Nanobody substitutions against a zinc-ribbon 15 protein

The target is a zinc-ribbon 15 domain-containing protein from Flavobacteriales, possibly one domain of it: MIFIFGYHPITKIEGPVEEHECPNCHNTKHWLLGKMTYYINVFFIPLIPTRTEHFKICPICKFKNEITREDFSIAKDFANLNKEAVHSDMTEQEYEKRLKQLHT

The starting design is a nanobody of 117 residues: EVQLVESGGGLVQTGGSLRLSCTASGSISNFVLLGWYRQVPGTQYELVAGIYGGRLIEYEDSVKGRFTISRDNAKNTLYLQMNSLKPEDTGMYYCAGIGYEDIRDSWGQGTQVTVSS

The two are predicted to dock like this:
């Protein structure tokens, strides 16, 4: 019996986080929050999740900062608000209210 | 992969206006970041204006108050209204976006903006 095994990442970008200065390009912009889950593949099918890396990336130069799972969870609230605003009837007043709550 | 096509560049005098358009081959709602980048030859790219997700808009400090980004989801089109143009705004302008499933950008071919004194 011959098994073909692979080890492949699957990436998900959650959305923007608060502004950060990039140590590589020195621009200050909202970075993008993401995670990369590594799977063991059997015949090109991702079957077994193993490791998840959490990160923020610069939207200009793609410089990547690894972050903890805890920091990812906190940052995800900001990213989720912006994703929700795309797909909902959220008013501008409600969006601004919730945005201020995340910054406090 | 979504294709992006820019238009609207050209030559304009200082103080003039241009409107750039970027038409996507697919839904622009699938971008976590969709925006306009520019480059003067020999320099790094800068994000001139961007829309994150649905509503967060960010401008480069040097263009605030002069440039306005907007989008029309029904037409899958991104716009950049450029007013009060200055010679330092000269450069190649690119429409680009980052999707939710890959950190790699999708980039247009670019449109030249030249602002003469």

The site spans three parts of the target. The nanobody's CDR3 lies on strands bearing Ile13, Phe55, Ile57 and Lys62. CDR2 covers target Pro16, His30 and Leu32 and reaches Ala85 and Glu92 in the helical region. The framework meets target Lys29 and the loop residues Cys25, Pro59 and Ile60.

All structures and binding effects here are computed, not measured. Numbering is sequential along each chain, with no antibody scheme. Every substitution is in the nanobody, and each variant is compared with the parent sequence, meaning the best design up to that point.

The first variant combines Tyr52→Val, Tyr100→Gln and Asp105→Phe. Tyr52 rests on target Pro16, His30 and Leu32 and hydrogen-bonds to the His30 backbone, Tyr100 pairs backbone to backbone with target Ile13, and Asp105 forms a salt bridge with target Lys62. The variant scores far below the parent, and no reliable complex emerges. Two aromatic rings and a polar partner for the lysine go at once, so the cost cannot be apportioned.

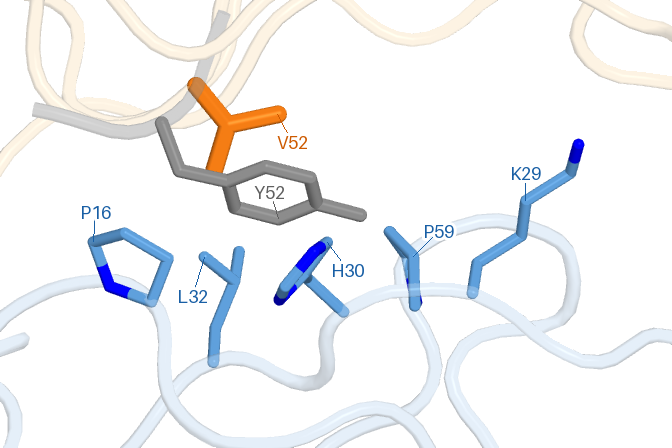
Tyr52→Val near target Pro16, His30 and Leu32, with the old side chain gray, the new one orange and target residues blue. Throughout, dashed lines are the polar contacts of just the one model drawn; only those that persist from model to model count as bonds in the text.

Tyr59→Glu, Tyr100→Trp and Ile103→Met come next. Tyr59 only grazes target Lys29, Tyr100 has its backbone bond to target Ile13, and Ile103 sits against target Ile13, Phe55 and Ile57. Predicted binding is weaker. Trp100 keeps the bond and spreads over target Glu14, Gly15, Lys83 and Val86, while Met103 adds target Thr11. In the framework, however, Tyr37 loses target Ile60 and Leu47 loses its backbone bond to target Lys29. The bulkier CDR3 may shift the nanobody, though Glu59 could also be responsible.

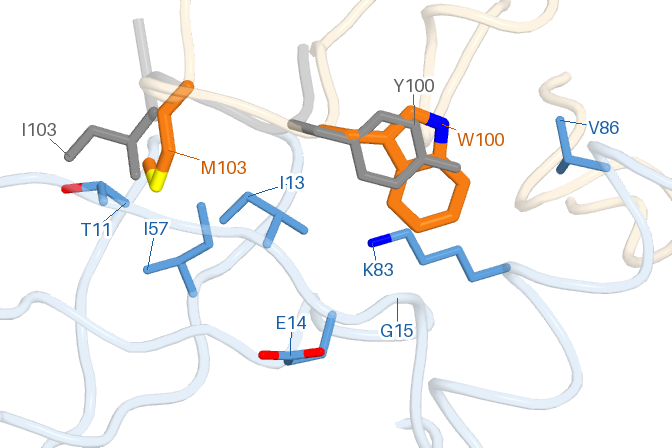
Tyr100→Trp and Ile103→Met among target Thr11, Ile13, Glu14, Ile57, Lys83 and Val86.

Another variant carries Glu58→His, Tyr59→Asn and Ile98→Arg. Glu58 lies against target Lys29 and His30 and bonds to the His30 backbone, close to the like charge of target Glu19. Tyr59 is marginal, and Ile98 contacts target Leu32 and Lys62. The result falls far below the parent, with no dependable binding geometry. An arginine beside a leucine and a lysine is a plausible mismatch, but it is not tested alone.

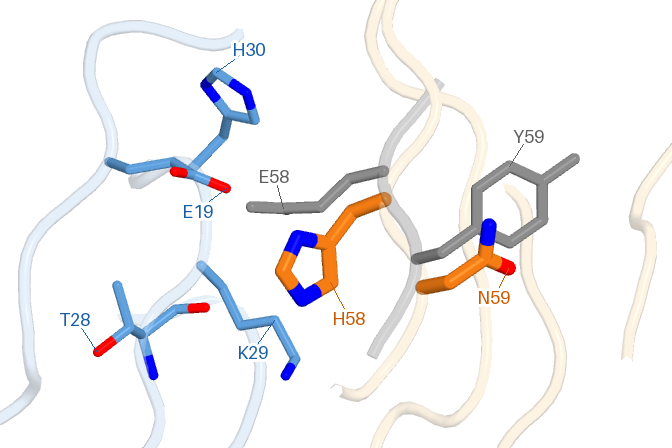
Glu58→His and Tyr59→Asn beside target Glu19, Lys29 and His30.

Glu58→Asp shortens that same acid, which touches target Lys29 and His30, by one carbon. Predicted binding is about unchanged. Asp58 keeps the packing, the bond to the His30 backbone and the proximity to target Glu19, although Leu47 loses its bond to target Lys29. Either length of carboxylate seems to serve.

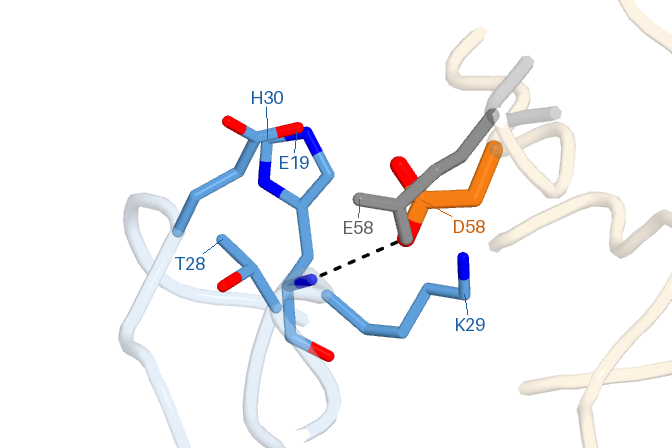
Glu58→Asp with target Glu19, Thr28, Lys29 and His30.

Arg55→Lys changes a residue that leans on target Ala85, bonds to the target Met90 backbone and forms a salt bridge with target Glu92. This variant scores level with the parent. Lys55 retains the Met90 bond and trades the other contacts for packing on target Tyr95. The salt bridge therefore looks replaceable, at least when a long cationic side chain still reaches the backbone.

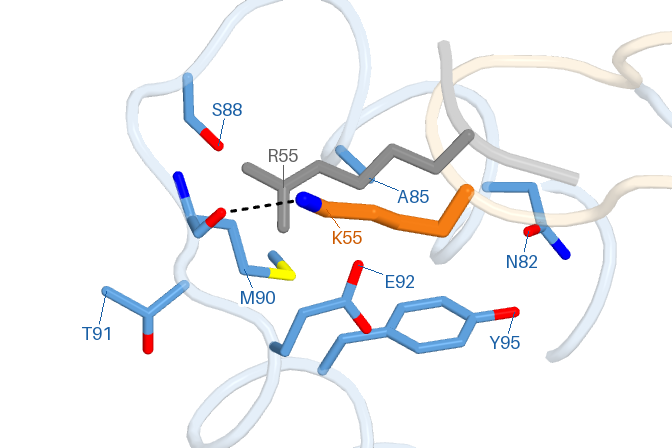
Arg55→Lys near target Ala85, Met90, Glu92 and Tyr95.

Next door, Leu56→Arg replaces a side chain nestled against target Pro16 and His30. Predicted binding is much weaker. Arg56 still touches His30 and even hydrogen-bonds to it, as Glu58 now does to its side chain, but the Pro16 contact is gone. The likely reason is that this spot needs nonpolar packing, and new hydrogen bonds do not repay the cost of placing a charge there.

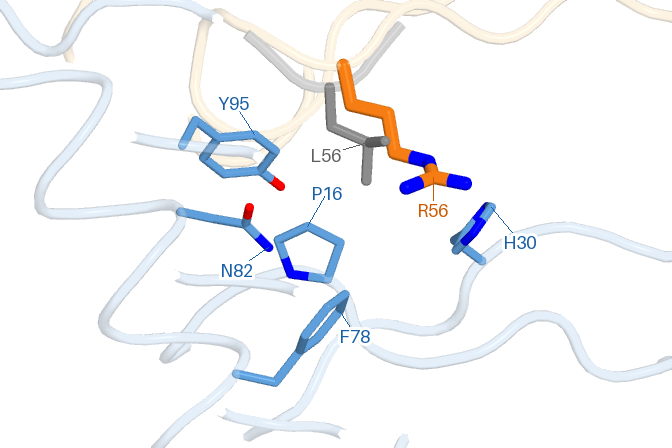
Leu56→Arg among target Pro16, His30, Phe78, Asn82 and Tyr95.

Tyr52→Phe, Glu101→Gln and Asp105→Ser each trim some polarity. They affect the tyrosine on target Pro16, His30 and Leu32, a glutamate that brushes target Thr11, and the salt bridge to target Lys62. The variant scores about the same as the parent. Phe52 keeps all three packing partners without the hydrogen bond, Gln101 stays peripheral, and Ser105 hydrogen-bonds to Lys62. Unless the effects cancel, neither the hydroxyl at 52 nor the charge at 105 is essential.

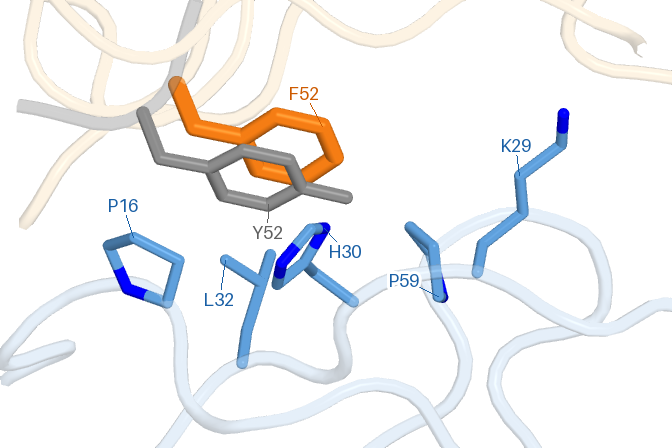
Tyr52→Phe against target Pro16, His30 and Leu32.

Arg55→Ala, Leu56→Pro and Tyr100→Phe alter the link to target Met90 and Glu92, the packing on target Pro16 and His30, and the residue paired with target Ile13. Together they score far below the parent, and the nanobody cannot be placed with confidence. Alanine lacks the arginine's reach and proline constrains the backbone, so I would suspect CDR2, without being able to clear Phe100.

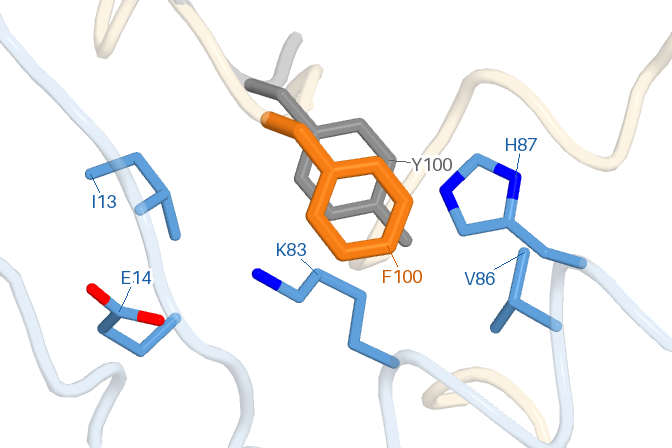
Tyr100→Phe near target Ile13, Glu14, Lys83 and Val86.

Tyr52→Glu, on its own, puts an acid where the ring covers target Pro16, His30 and Leu32. The prediction is for weaker binding. Glu52 touches target Pro16, His30 and Pro59, but gives up Leu32 and the bond to the His30 backbone. Framework Leu47 also loses target Lys29, and Tyr37 loses target Ile60. Since the earlier Phe52 variant held level without that bond, the probable cost is exchanging a ring for a charge on a largely nonpolar patch.

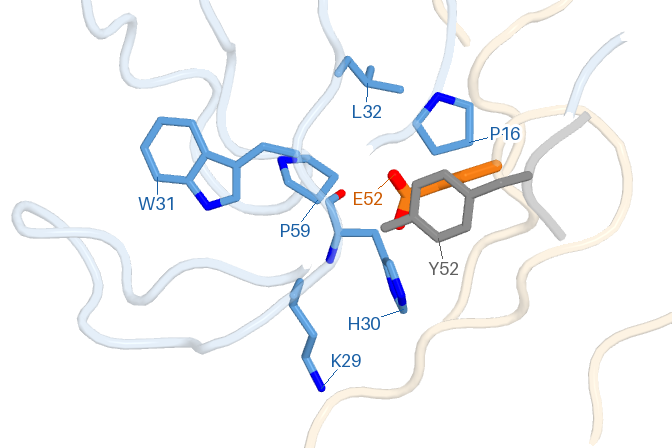
Tyr52→Glu with target Pro16, Lys29, His30, Leu32 and Pro59.

Tyr52→Phe returns with Gly53→Ile and Arg55→Phe. Besides the ring over target His30, this changes a glycine that skims target Val86 and the arginine bonded to target Met90 and Glu92. Predicted binding is far weaker, with no trustworthy arrangement of the chains. Phe52 was tolerated in other company, which suggests crowding at 53, loss of the polar tip at 55, or both.

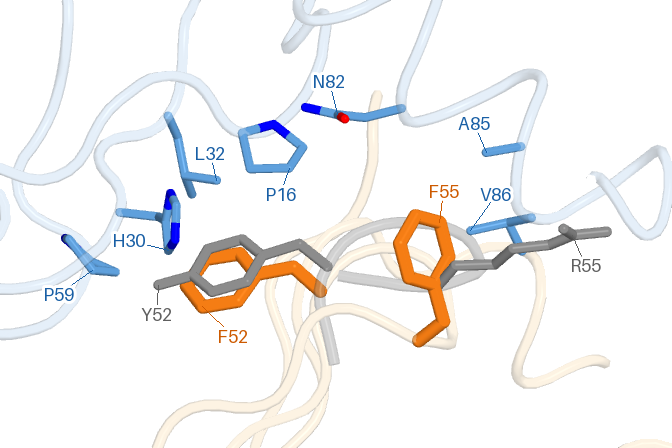
Tyr52→Phe and Arg55→Phe near target Pro16, His30, Leu32, Ala85 and Val86.

A related variant joins Tyr52→Phe, again at the target Pro16, His30 and Leu32 patch, to Gly53→Arg and Gly54→Gln. Both glycines make only slight contact with target Val86. It scores far below the parent and yields no convincing complex. Glycines with few contacts can still matter, and these may let CDR2 turn tightly beside the target helix.

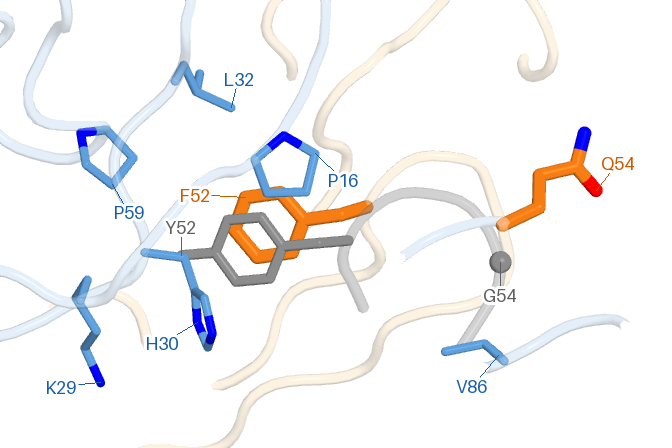
Tyr52→Phe and Gly54→Gln beside target Pro16, His30, Leu32 and Val86.

Asp105→Asn swaps the acid in the salt bridge with target Lys62 for an amide of similar shape. Predicted binding is stronger, and this becomes the parent sequence. Asn105 hydrogen-bonds to Lys62, and framework Gln44 gains a bond to the target Cys25 backbone. A neutral group may be cheaper to strip of water while still satisfying the lysine. That is compatible with the tolerated serine, though the gain could also reflect a small shift of the whole nanobody.

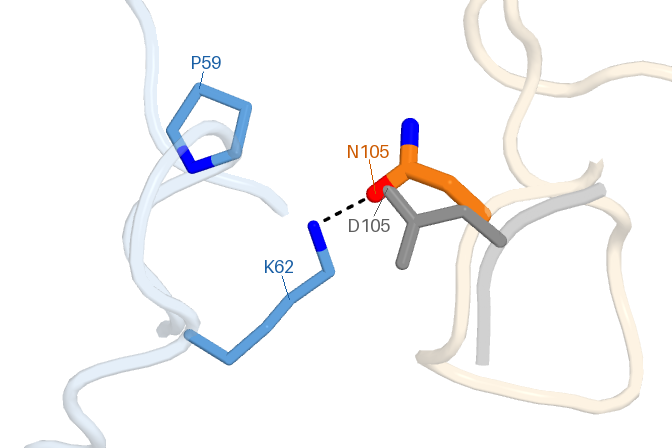
Asp105→Asn with target Pro59 and Lys62.

On this background, Arg104→Glu reverses a charge that hardly reaches target Lys62. There is no appreciable change in predicted binding. Glu104 is just as distant, and neighbouring Ile103 loses its contact with target Ile13. The side chain is apparently too peripheral for its charge to count, and the parent keeps Arg104.

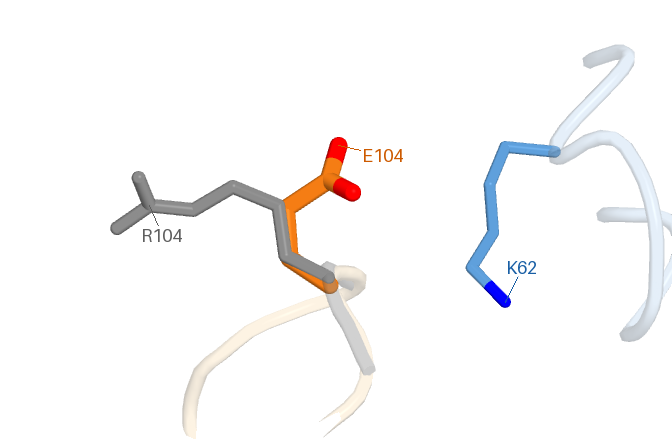
Arg104→Glu beside target Lys62.

Val32→Ala, Gly99→Ser and Ile103→Thr are then made together. Val32 in CDR1 touches target Ile13, Gly15 and Leu32, Gly99 grazes target Ile13, and Ile103 faces the target Phe55 and Ile57 patch. The variant scores above the parent, and all three are carried forward. Ala32 keeps only Ile13, Ser99 remains marginal, and Thr103 holds Phe55 and Ile57. Elsewhere, Gly54 gains a backbone-to-backbone bond with target Asn82, Tyr100 settles on target Glu14, and Arg55 packs on target Glu92 while losing a bond to the target Ala85 backbone. The smaller side chains may let the loops seat better, but no single substitution can take the credit.

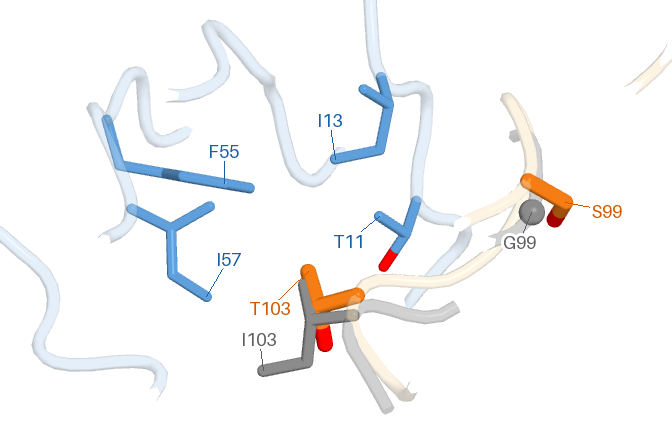
Ile103→Thr and Gly99→Ser near target Thr11, Ile13, Phe55 and Ile57.

The next variant has Asn30→Arg, Gly54→Glu and Thr103→Gly. Asn30 has no persistent partner, Gly54 makes the new bond to target Asn82, and Thr103 lies on target Phe55 and Ile57. This one scores below the parent. Arg30 finds no partner either, Glu54 touches target Val86 in place of the Asn82 bond, and Gly103 leaves its patch uncovered. Either of those two losses could account for the drop.

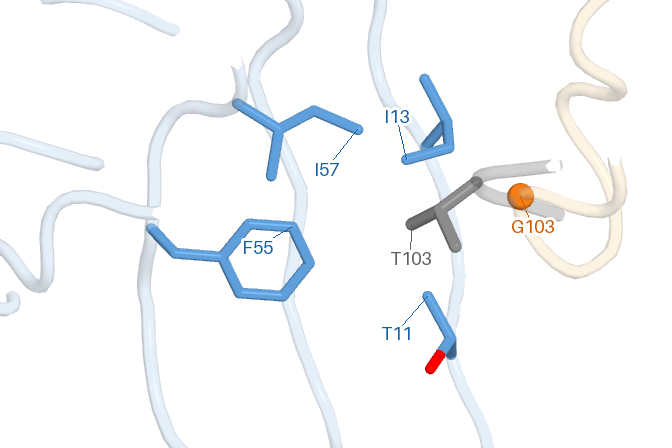
Thr103→Gly with target Thr11, Ile13, Phe55 and Ile57.

Arg55→Lys is now combined with Glu58→Ile and Tyr100→Asn. In this parent, Arg55 contacts target Met90, Glu92 and Tyr95, Glu58 bonds to the target His30 backbone, and Tyr100 lies on target Glu14 and Lys83 while pairing with target Ile13. Predicted binding is much weaker, and the placement becomes unreliable. Lys55 alone was neutral on the earlier parent, so the loss of the acid at 58 or the ring at 100 is the likelier cause.

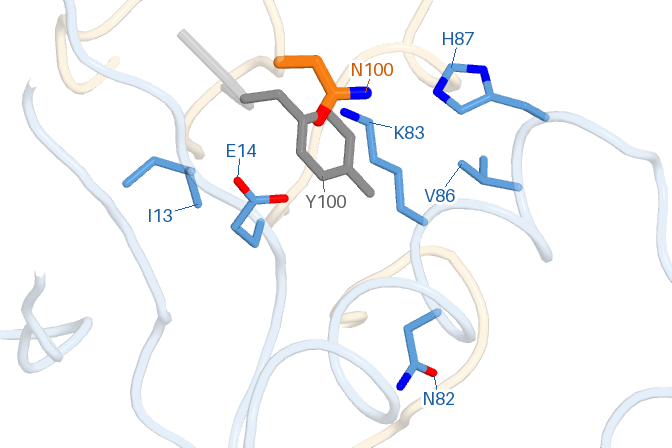
Tyr100→Asn, laid onto the parent's pose, near target Ile13, Glu14, Lys83 and Val86.

Ser99→Thr adds a methyl group to a residue that scarcely meets target Ile13. The variant scores on a par with the parent, which is retained. Thr99 is equally marginal, so the extra carbon presumably has nothing to pack against.

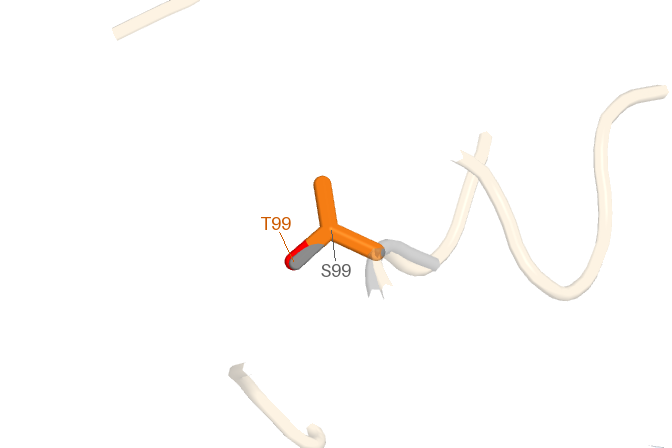
Ser99→Thr, with no target residue close enough to be drawn.

Tyr100→Asp removes the ring from target Glu14 and Lys83, at the position whose backbone pairs with target Ile13. Predicted binding weakens. The backbone bond survives but the ring's packing does not, and in CDR2 Gly54 loses target Asn82 and Leu56 loses target Phe78. The ring probably helps hold the nanobody against the helical region, and an acid near Glu14 may add repulsion. Size alone is no guarantee, as the Trp100 variant also scored below its parent.

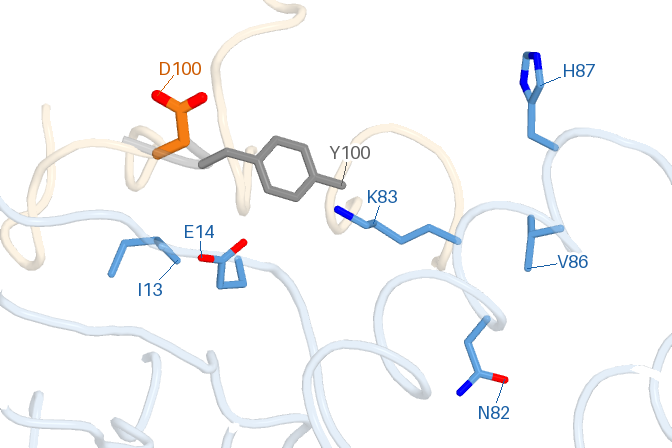
Tyr100→Asp among target Ile13, Glu14, Asn82, Lys83 and Val86.

Leu56→Lys replaces the leucine that now touches target Pro16, His30 and Phe78. The variant scores far below the parent. Lys56 retains only His30, while Gly54 and Arg55 lose their bonds to target Asn82 and Met90. As with arginine, a long charged side chain appears to suit this hydrophobic spot poorly, and here its neighbours are dislodged too.

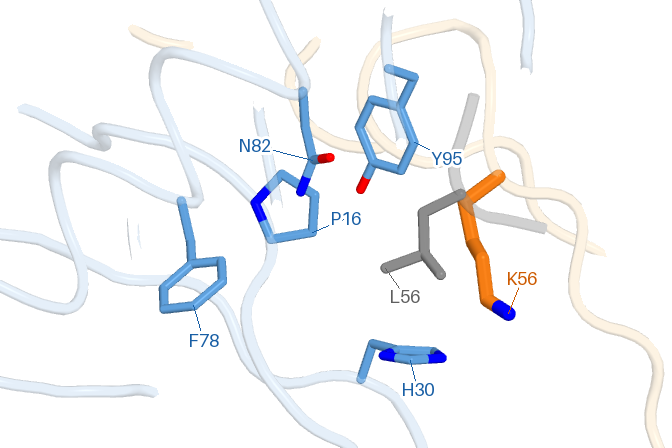
Leu56→Lys with target Pro16, His30, Phe78, Asn82 and Tyr95.

The best design overall carries Val32→Ala, Gly99→Ser, Ile103→Thr and Asp105→Asn. It scores above the start, and its interface is predicted with confidence. Its sequence is: EVQLVESGGGLVQTGGSLRLSCTASGSISNFALLGWYRQVPGTQYELVAGIYGGRLIEYEDSVKGRFTISRDNAKNTLYLQMNSLKPEDTGMYYCAGISYEDTRNSWGQGTQVTVSS

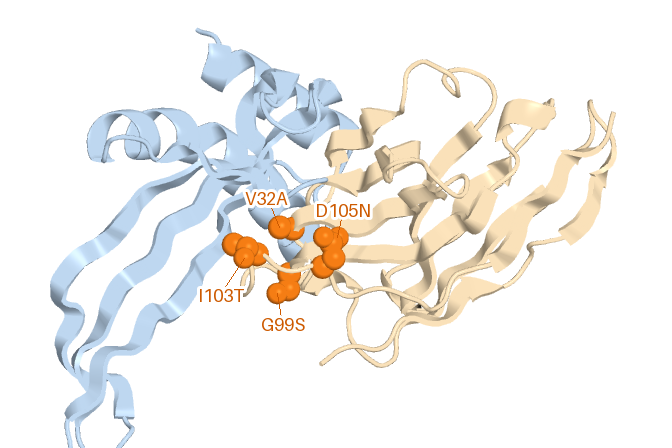
The final complex, with the target pale blue, the nanobody pale orange and the side chains that differ from the start as orange spheres.

For this target, the predictions favor a nonpolar core in CDR2: an aromatic ring at 52 over target Pro16, His30 and Leu32, and leucine at 56 against target Pro16, His30 and Phe78. Around it they favor glycines at 53 and 54, arginine or lysine at 55 to reach the target Met90 backbone, and either acid at 58 to bond to the target His30 backbone.

In CDR3, they favor tyrosine at 100, pairing with target Ile13 and covering target Glu14 and Lys83, and a neutral amide at 105 for target Lys62. Isoleucine at 98 and threonine at 103, alongside Ala32 in CDR1, are supported only by combined changes. Positions 99 and 104 tolerate the single substitutions tried. The final model also has Glu101 in a salt bridge with target Lys12, and framework Tyr37, Gln44, Leu47 and Glu60 holding target Cys25, Lys29, Pro59 and Ile60, though those framework residues were never varied.

The clearest things to avoid are a positive charge at 56 and an acid at 52 or 100. Bulky replacements for the CDR2 glycines and a bare glycine at 103 also look unfavorable, on less direct evidence.